Side-chain choices in an antibody Fv against human C2orf76

A binder to this site on the human UPF0538 protein C2orf76 faced a problem of mixed chemistry. Across helices, strands and loops, aliphatic and aromatic side chains lay among amides, acids and bases. Covering nonpolar surface is generally favorable, but polar groups buried along with it lose their water and need new partners.

Target sequence: MAPGEVTITVRLIRSFEHRNFKPVVYHGVNLDQTVKEFIVFLKQDIPLRTNLPPPFRNYKYDALKIIHQAHKSKTNELVLSLEDDERLLLKEDSTLKAAGIASETEIAFFCEEDYKNYKANPISSW

Starting Fv: VH: QVQLVQSGAEVKKPGASVKVSCKASGYTFTVFIMHWVRQAPGQGLEWMGYITAQFGITKYNEKFRGKATMTSDTSASTAYMELSSLRSDDTAVYYCARADAEGIDFDYWGQGTTVTVSS VL: DIVMTQSPSTLSASVGDRVTITCKASQDVEHLFAWYQQKPGKAPKLLISDADKLESGVPSRFSGSGSGTEFTLTISSLQPDDFATYFCQQTFDVPFTFGQGTKLEIK

Here is the predicted structure of the unmutated complex.
């Protein structure tokens, strides 16, 4: 395995309220790249994935957060934990490695504004 | 700053192949997706496909599947496109173009490589 | 494939004129649409992304509008540098098709 290359899952979150999300798996991710660089790549790659429905391809994602799996909650409760943003929200100038990304890490990719709005009033429509 | 420099013009006979290069500079090659676009003489633009340098993943416009092969060399920051079994209607200018940071619009283009196929 | 149809194919105009170029998509492409400028012997240059977002370094006399199936490029006061061919492109679905082009010529 090349140093700093891992497999990760990116969970695309279209709506926190309606629990609209889809996973995309990336193999061979270089952990030495910055969070900003990975976001730039994802913004180009996701629109090209024709097996994703258009609502997921065309949405404006701009933030990454680690999905903490310590006691795996069922995805039917929340799409993303609202806690621990200081630790789990990825800072753009950090490398993926310094941000705590490792093999089999799952990270959420979402619109930060939608996240803040949901966090202020976390009501699920389920 | 961002620069895409393509290999020089090529004159080929029908049945031959050609490999066009596109050397990138001024940015981290693996962060941006490289696209290829062709323009036949006096005609419009046709999107041919892309390659992701970080992962080696390619996607082709179905019209060019089997005709075009896209590769890259990350150590040389260079993308390649090979055209096989050349025919006279493959005569065109071939451009490499970089996707922009916000999606799939092409904010930087190579200067173009003219490929002429004549008997 | 999504067919992009530009009109007019050729447009003659004078410096200072306001010109409008139209592009129709054969299906709804939302706002996933771009305009390019190409001068003879040169590569295309991106002018407008997302139907109405002016790219950095592009003069403010250029503007884009539209969504869905109809899009327009407007040049509010034509300058000598603006005589070129203009292409629309949809970026909604592969293959990312271009319009046939509109040649803007000096009257």
């Amino acid at each position: 395995m090349a140093p700093g290359e891992v497999t990760i899952t990116v969970r695309l979150i279209r709506s926190f309220e309606h629990r609209n999300f889809k996973p995309v798996v990336y193999h061979g991710v270089n952990l030495d790249q910055t969070v900003k660089e990975f976001i730039v790549f994802l913004k180009q790659d996701i629109p090209l994935r024709t097996n994703l429905p258009p609502p997921f391809r065309n949405y404006k994602y701009d933030a990454l957060k680690i999905i903490h799996q310590a006691h795996k909650s069922k995805t039917n409760e929340l799409v993303l934990s609202l806690e621990d943003d200081e630790r789990l929200l990825l800072k753009e100038d950090s490398t993926l490695k310094a941000a705590g990304i490792a093999s089999e890490t799952e990270i959420a990719f979402f619109c930060e504004e939608d996240y803040k709005n949901y966090k202020a009033n976390p009501i699920s429509s389920w | 700053q961002v620069q895409l420099v393509q290999s020089g013009a090529e004159v080929k006979k029908p049945g031959a192949s050609v490999k066009v290069s596109c050397k990138a500079s001024g940015y981290t090659f693996t962060v941006f997706i490289m696209h290829w676009v062709r323009q036949a003489p006096g005609q419009g633009l046709e999107w041919m496909g892309y390659i992701t340098a970080q992962f080696g993943i390619t996607k082709y416009n179905e019209k060019f599947r089997g005709k075009a092969t896209m590769t890259s060399d990350t150590s040389a920051s260079t993308a390649y496109m090979e055209l096989s079994s050349l025919r006279s209607d493959d005569t065109a200018v071939y451009y490499c173009a970089r996707a922009d940071a916000e999606g799939i619009d092409f904010d930087y283009w190579g200067q173009g490589t003219t490929v002429t196929v004549s008997s | 494939d999504i067919v992009m149809t530009q009109s007019p194919s050729t447009l003659s105009a004078s410096v200072g004129d306001r010109v409008t170029i139209t592009c129709k998509a054969s299906q709804d492409v939302e706002h996933l649409f771009a305009w390019y400028q190409q001068k003879p012997g040169k590569a295309p240059k991106l002018l407008i992304s997302d139907a109405d977002k002016l790219e950095s370094g592009v003069p403010s006399r250029f503007s884009g509008s539209g969504s869905g199936t109809e899009f327009t490029l407007t040049i509010s006061s034509l300058q000598p540098d603006d005589f070129a061919t203009y292409f629309c492109q949809q970026t909604f679905d592969v293959p990312f098709t271009f319009g046939q082009g509109t040649k803007l010529e000096i009257k």

All structures and binding outcomes described here were computed, and none came from an assay. Numbering is sequential along each chain and follows no antibody scheme. Binder residues are marked VH or VL, and unmarked residues belong to the target. Each variant was built on and compared with the current lead, initially the starting Fv.

(1) With F to Q at VH position 32 and D to Y at VL position 93, the predicted interface became far weaker. VH F32 had rested against V40 and Q44, and VL D93 had formed a salt bridge with R57. The variant could not be placed reliably on the target, and either change might have been responsible.

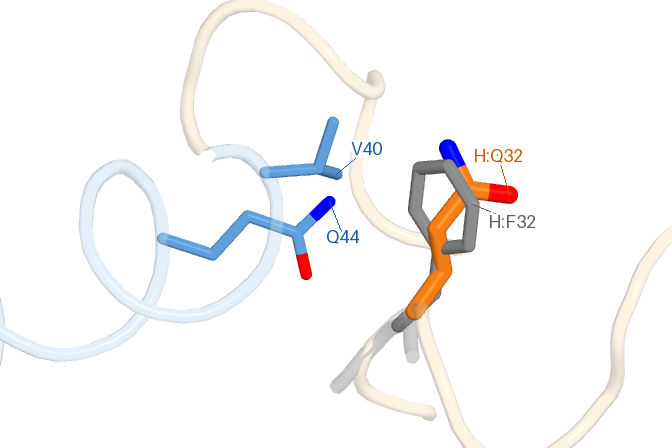
The F to Q change at VH position 32 beside V40 and Q44, with the old side chain gray, the new one orange and target residues blue. In every panel, a dashed line is a polar contact in that particular model; the text counts only contacts that most of the models share.

(2) Bearing G to Q at VH position 103, the binder was predicted to bind far less strongly. This CDR-H3 glycine had only grazed K43 and Q44, and no dependable binding mode emerged without it. The loop may have needed glycine's small size or backbone freedom.

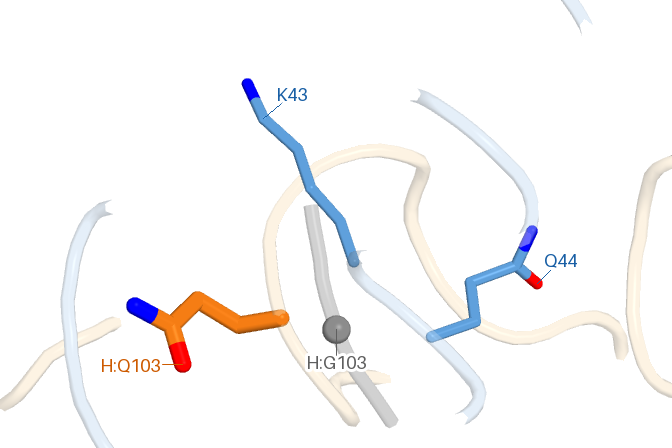
The G to Q change at VH position 103, with K43 and Q44.

(3) Against the current lead, the variant with I to V at VH position 33 roughly tied on predicted affinity and was not kept. Isoleucine had touched F41, Q44, D45 and L48. Valine, one carbon smaller, retained only the L48 contact and a backbone hydrogen bond to Q44. Some packing elsewhere also lapsed, apparently at little cost.

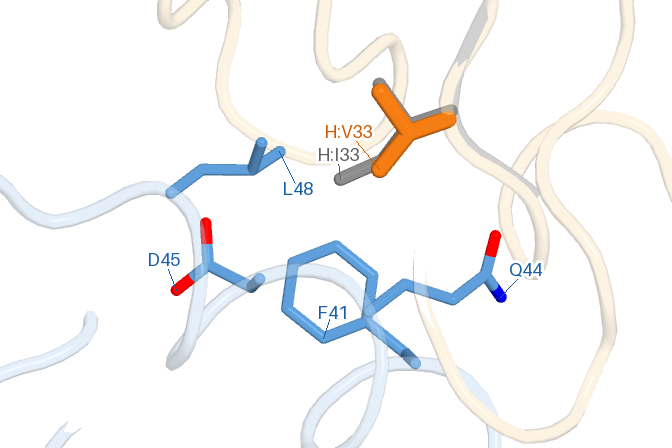
The I to V change at VH position 33, with F41, Q44, D45 and L48.

(4) Modeling suggested that, with G to S at VH position 103 and D to N at VL position 93, the binder lost much of its affinity. Its placement became uncertain. Serine added bulk near K43 and Q44, while asparagine lacked the charge that had paired with R57. The two effects could not be separated.

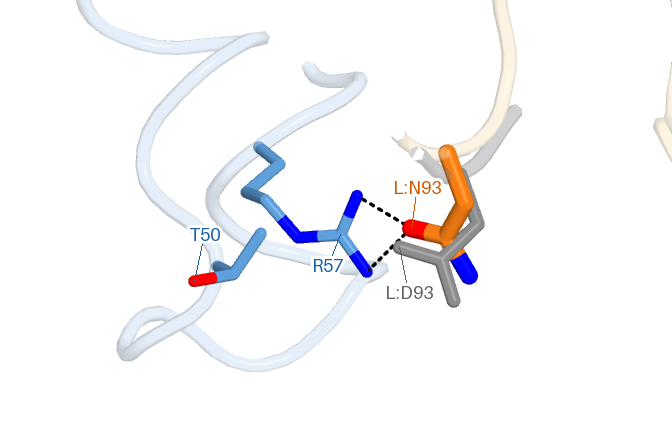
The D to N change at VL position 93, with T50 and R57.

(5) Under A to V at VH position 101, the computed interface became weaker. Alanine had sat against V40, whereas the larger valine merely brushed V40, K43 and Q44. Neighboring VH E102 switched its salt bridge from K43 to K60, suggesting that a side chain branched close to the backbone disturbed the loop.

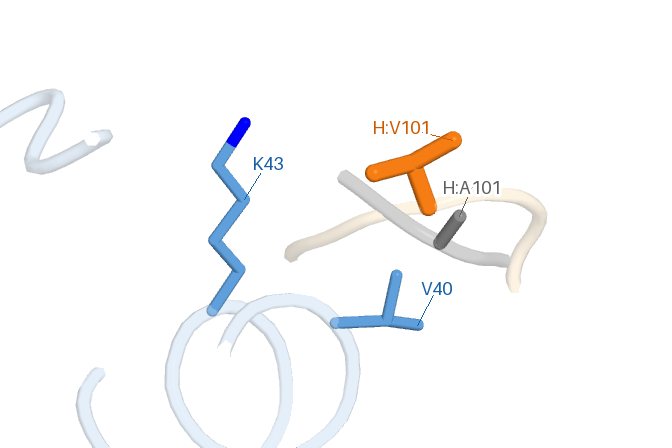
The A to V change at VH position 101, with V40 and K43.

(6) Carrying E to D at VH position 102 and G to S at VH position 103, the binder was expected to bind less strongly. The shorter acid kept the K43 salt bridge, and serine grazed Q44 as glycine had, though no longer K43. These small differences did not explain the loss.

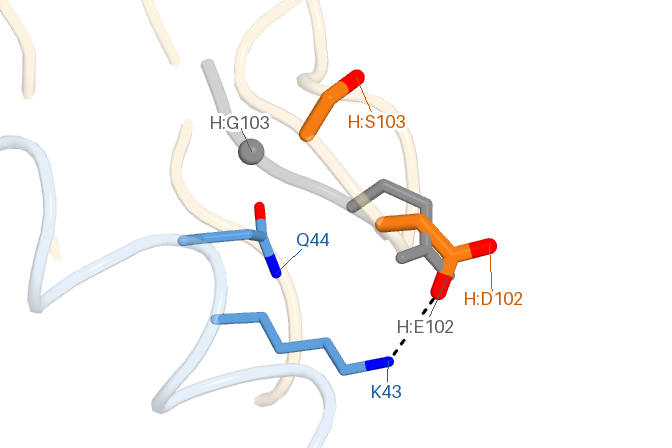
The E to D and G to S changes at VH positions 102 and 103, with K43 and Q44.

(7) The variant with A to T at VH position 99 and F to Q at VL position 92 lost to the current lead on predicted affinity. Threonine exchanged alanine's packing against Q44 for a hydrogen bond. Glutamine preserved the backbone hydrogen bond to R57 but gave up the ring's contact with P54. VH I33 and VH F55 also lost some packing, so reduced surface burial may have outweighed the new bond.

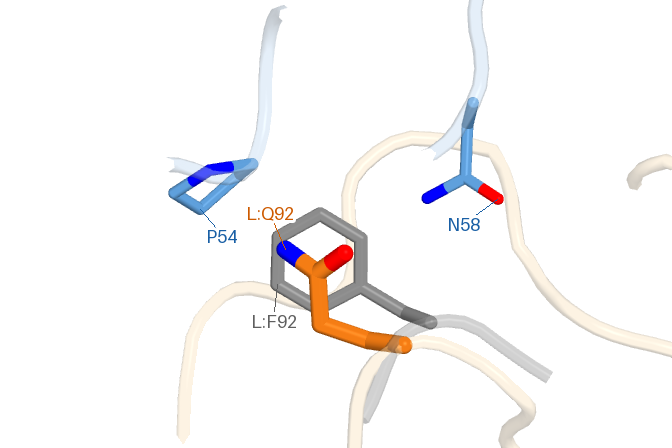
The F to Q change at VL position 92, with P54 and N58.

(8) With I to Y at VH position 33 and A to Q at VH position 101, modeling indicated a large loss of affinity. No trustworthy complex emerged. Tyrosine may have been too bulky for the space isoleucine filled among F41, Q44, D45 and L48, although the change beside V40 could also have contributed.

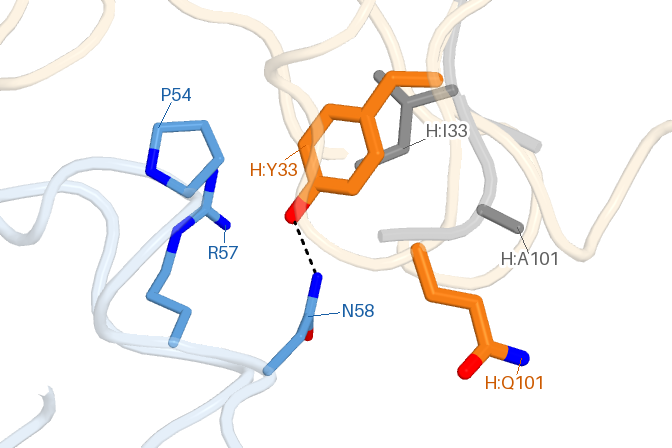
The I to Y and A to Q changes at VH positions 33 and 101, with the old binder overlaid on the new pose and P54, R57 and N58 drawn.

(9) Under F to S at VH position 32, the predicted interface became far weaker, and the binding mode was left uncertain. Made alone, this change showed the importance of the phenylalanine. A small hydroxyl side chain presumably could not cover V40 and Q44 as the ring had.

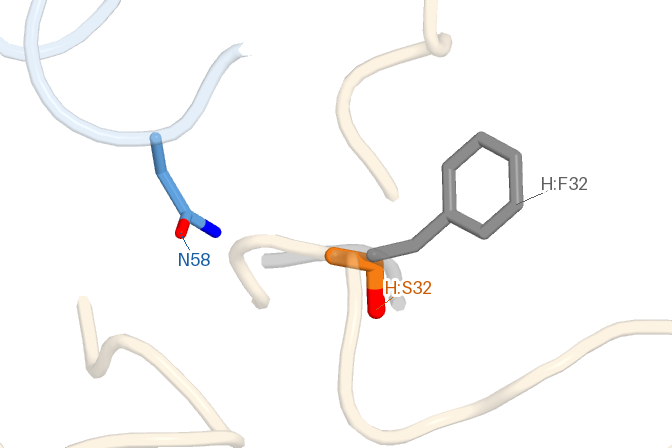
The F to S change at VH position 32, with the old binder overlaid on the new pose and N58 drawn.

(10) Bearing A to P at VH position 53 and D to A at VH position 105, the binder was predicted to bind about as strongly as before. Neither position held a steady target contact in either form, which probably explained the tolerance, although VH F32 and VH I33 shed some packing. The starting Fv remained the current lead.

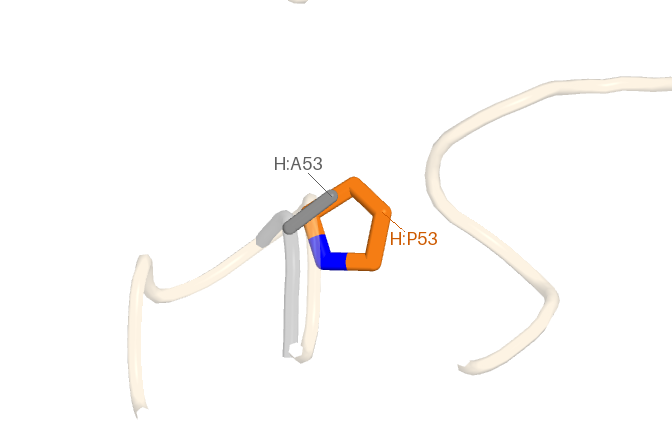
The A to P change at VH position 53, with no target residue near enough to draw.

(11) The variant with Q to R at VH position 54 and L to Q at VL position 32 lost heavily on computed affinity. VH Q54 had hydrogen-bonded to Q33, and VL L32 had lain against N58. With no reliable structure for the variant, the loss could not be assigned to either change.

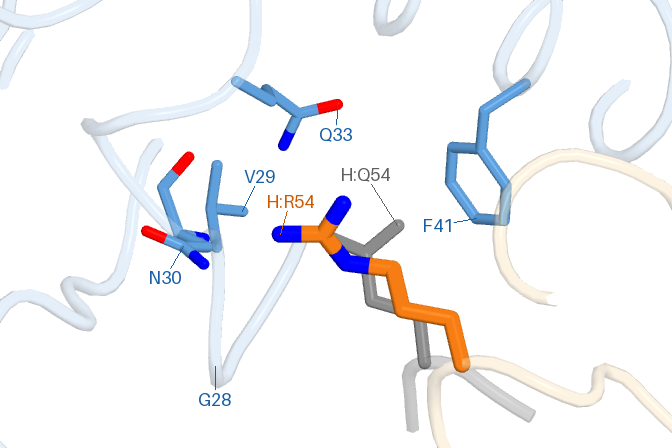
The Q to R change at VH position 54, with G28, V29, N30, Q33 and F41.

(12) Modeling suggested that, upon T to F at VH position 30, the binder gained greatly in affinity. Threonine had made no lasting contact, but the ring reached N30 and Q33, and VH Q54 acquired a hydrogen bond to the N30 backbone. Aromatic rings can lie flat against amides, so this one probably extended the interface and steadied the adjoining polar contacts. This variant became the current lead.

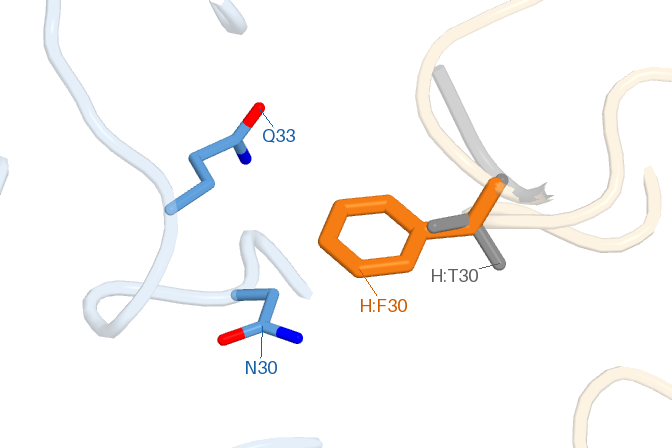
The T to F change at VH position 30, with N30 and Q33.

(13) Under I to V at VH position 33, now alongside VH F30, the predicted interface became neither clearly stronger nor weaker. Valine touched Q44 and L48 but gave up F41 and D45. Backbone hydrogen bonds to Q44 shifted from VH positions 31 and 33 to VH D100 and VH G103, and VH K59 bonded to T50, perhaps in compensation. Isoleucine was retained.

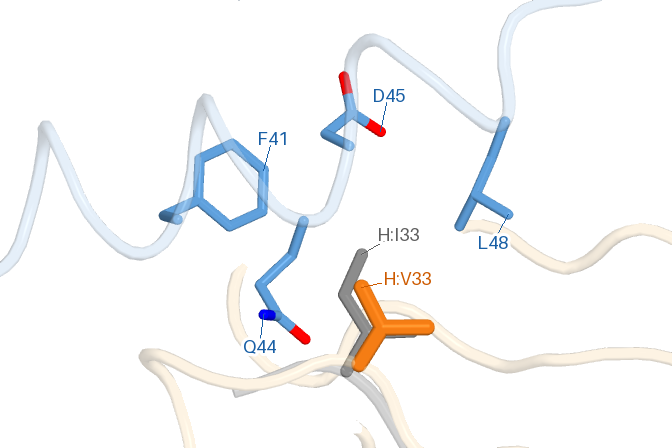
The I to V change at VH position 33, beside F41, Q44, D45 and L48.

(14) Bearing A to D at VH position 101 and V to L at VL position 94, the binder was predicted to bind slightly more strongly. Aspartate kept alanine's contact with V40. Leucine settled against L48 and T50, which valine had only skimmed in the current lead. Its longer reach was a plausible cause, but neither change was tested alone. Both were carried forward.

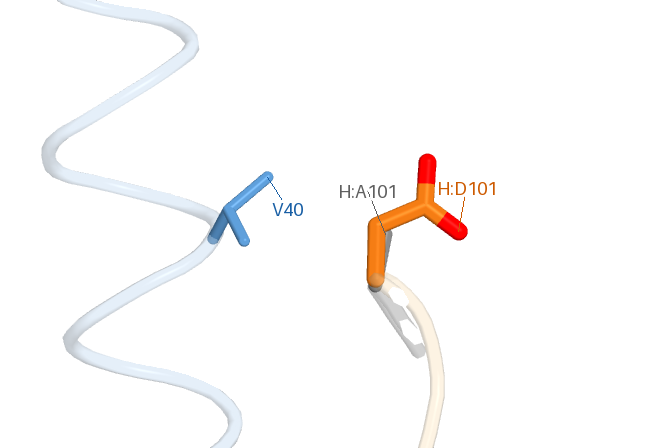
The A to D change at VH position 101, with V40.

(15) Against the current lead, the variant with F to Y at VH position 55 lost on modeled affinity. Phenylalanine had spanned Y26, H27, G28, V29 and F41, whereas tyrosine retained only G28 and F41. Hydrogen bonds from VH T28 to E37 and from VH Q54 to the N30 backbone also disappeared, although VH Q54 gained one to E5. The added hydroxyl probably displaced the ring from the strand.

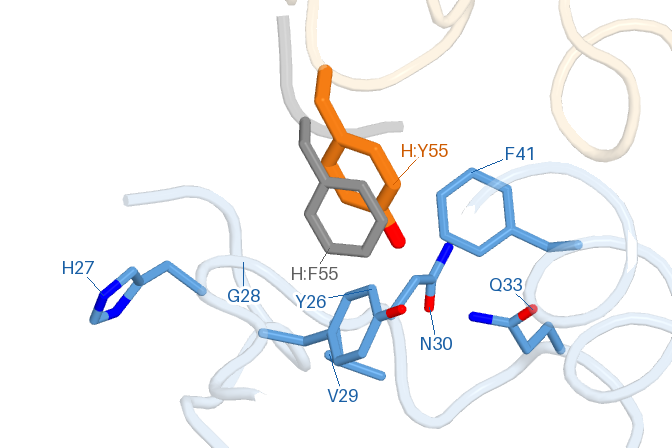
The F to Y change at VH position 55, with Y26 through N30, Q33 and F41.

(16) Upon Q to H at VH position 54, modeling indicated a large loss of affinity. Glutamine had bridged Q33 and the N30 backbone. Histidine bonded to the backbones of G28 and N30 but released Q33, while VH F55 lost contact with Y26 and V29. The more rigid side chain may have made its bonds at the expense of its neighbor's fit.

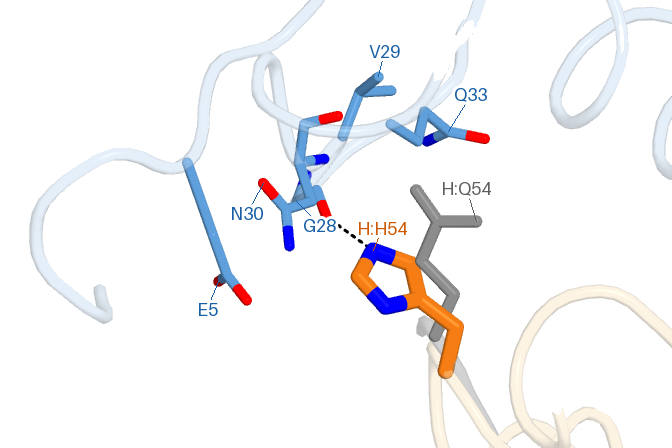
The Q to H change at VH position 54, with E5, G28, V29, N30 and Q33.

(17) Under D to Q at VH position 101, the computed interface stayed about as strong, and aspartate was kept. Both side chains lay against V40, though some packing elsewhere against Q44 and L48 lapsed. A negative charge therefore seemed unnecessary here.

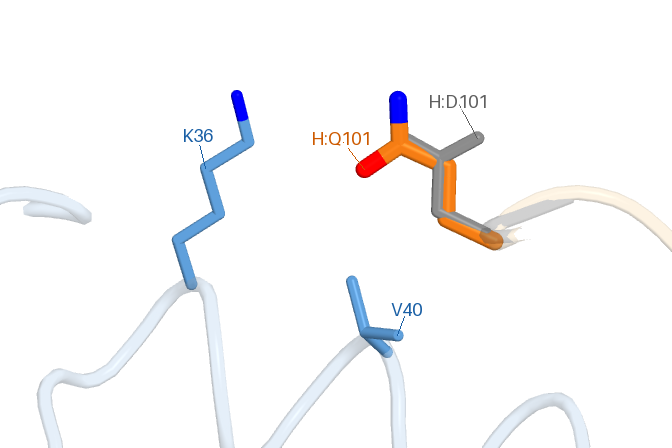
The D to Q change at VH position 101, with K36 and V40.

(18) Bearing F to W at VL position 96, the binder was predicted to bind more strongly, and the change was kept. Both rings met L48, and VH I104 lost its contact with Q44. The broader indole may have covered the leucine more fully, although the contacts alone did not explain the gain.

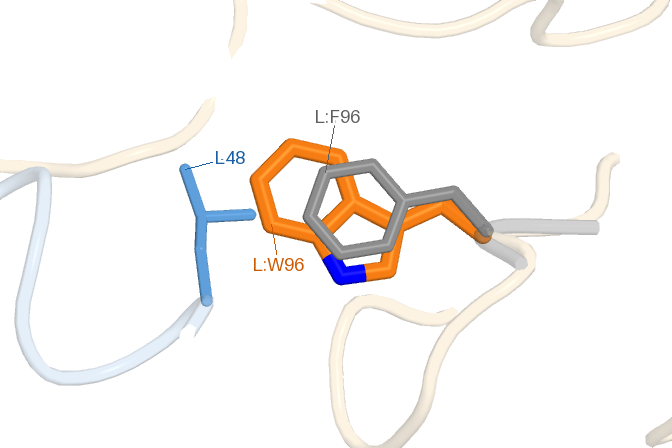
The F to W change at VL position 96, with L48.

Variant 18 was the best design overall, with predicted binding far better than that of the starting Fv. It combined T to F at VH position 30, A to D at VH position 101, V to L at VL position 94 and F to W at VL position 96, and its interface was modeled with confidence.

Final Fv: VH: QVQLVQSGAEVKKPGASVKVSCKASGYTFFVFIMHWVRQAPGQGLEWMGYITAQFGITKYNEKFRGKATMTSDTSASTAYMELSSLRSDDTAVYYCARADDEGIDFDYWGQGTTVTVSS VL: DIVMTQSPSTLSASVGDRVTITCKASQDVEHLFAWYQQKPGKAPKLLISDADKLESGVPSRFSGSGSGTEFTLTISSLQPDDFATYFCQQTFDLPWTFGQGTKLEIK

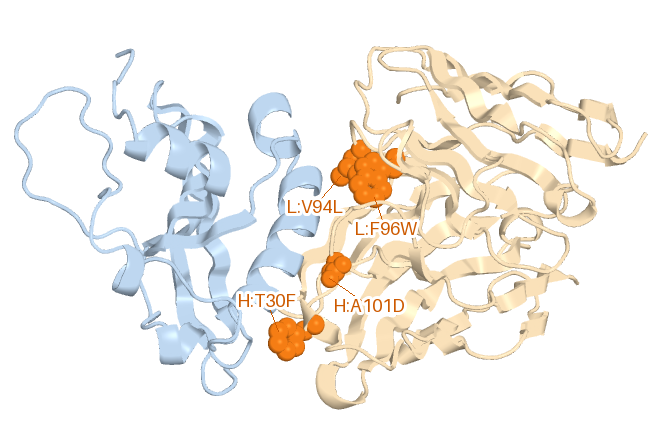
The whole final complex, with the target pale blue, the binder pale orange and the side chains that differ from the start as orange spheres.

For this target, the predictions favored well-placed aromatic rings: VH F30 against N30 and Q33, VH F32 against V40 and Q44, VH F55 against F41 and the strand from Y26 to V29, and VL W96 against L48. They also favored glutamine at VH position 54, bridging N30 and Q33, and glycine at VH position 103. Support for VL F92 at P54, VL D93 at R57 and VL L94 at L48 and T50 came only from paired changes. VH position 33 accepted isoleucine or valine, and VH position 101 accepted alanine, aspartate or glutamine.

The predictions argued against polar replacements for VH F32, histidine at VH position 54, a ring hydroxyl at VH position 55, valine at VH position 101 and added bulk at VH position 103. New hydrogen bonds were no guarantee of stronger predicted binding, particularly where existing packing was lost.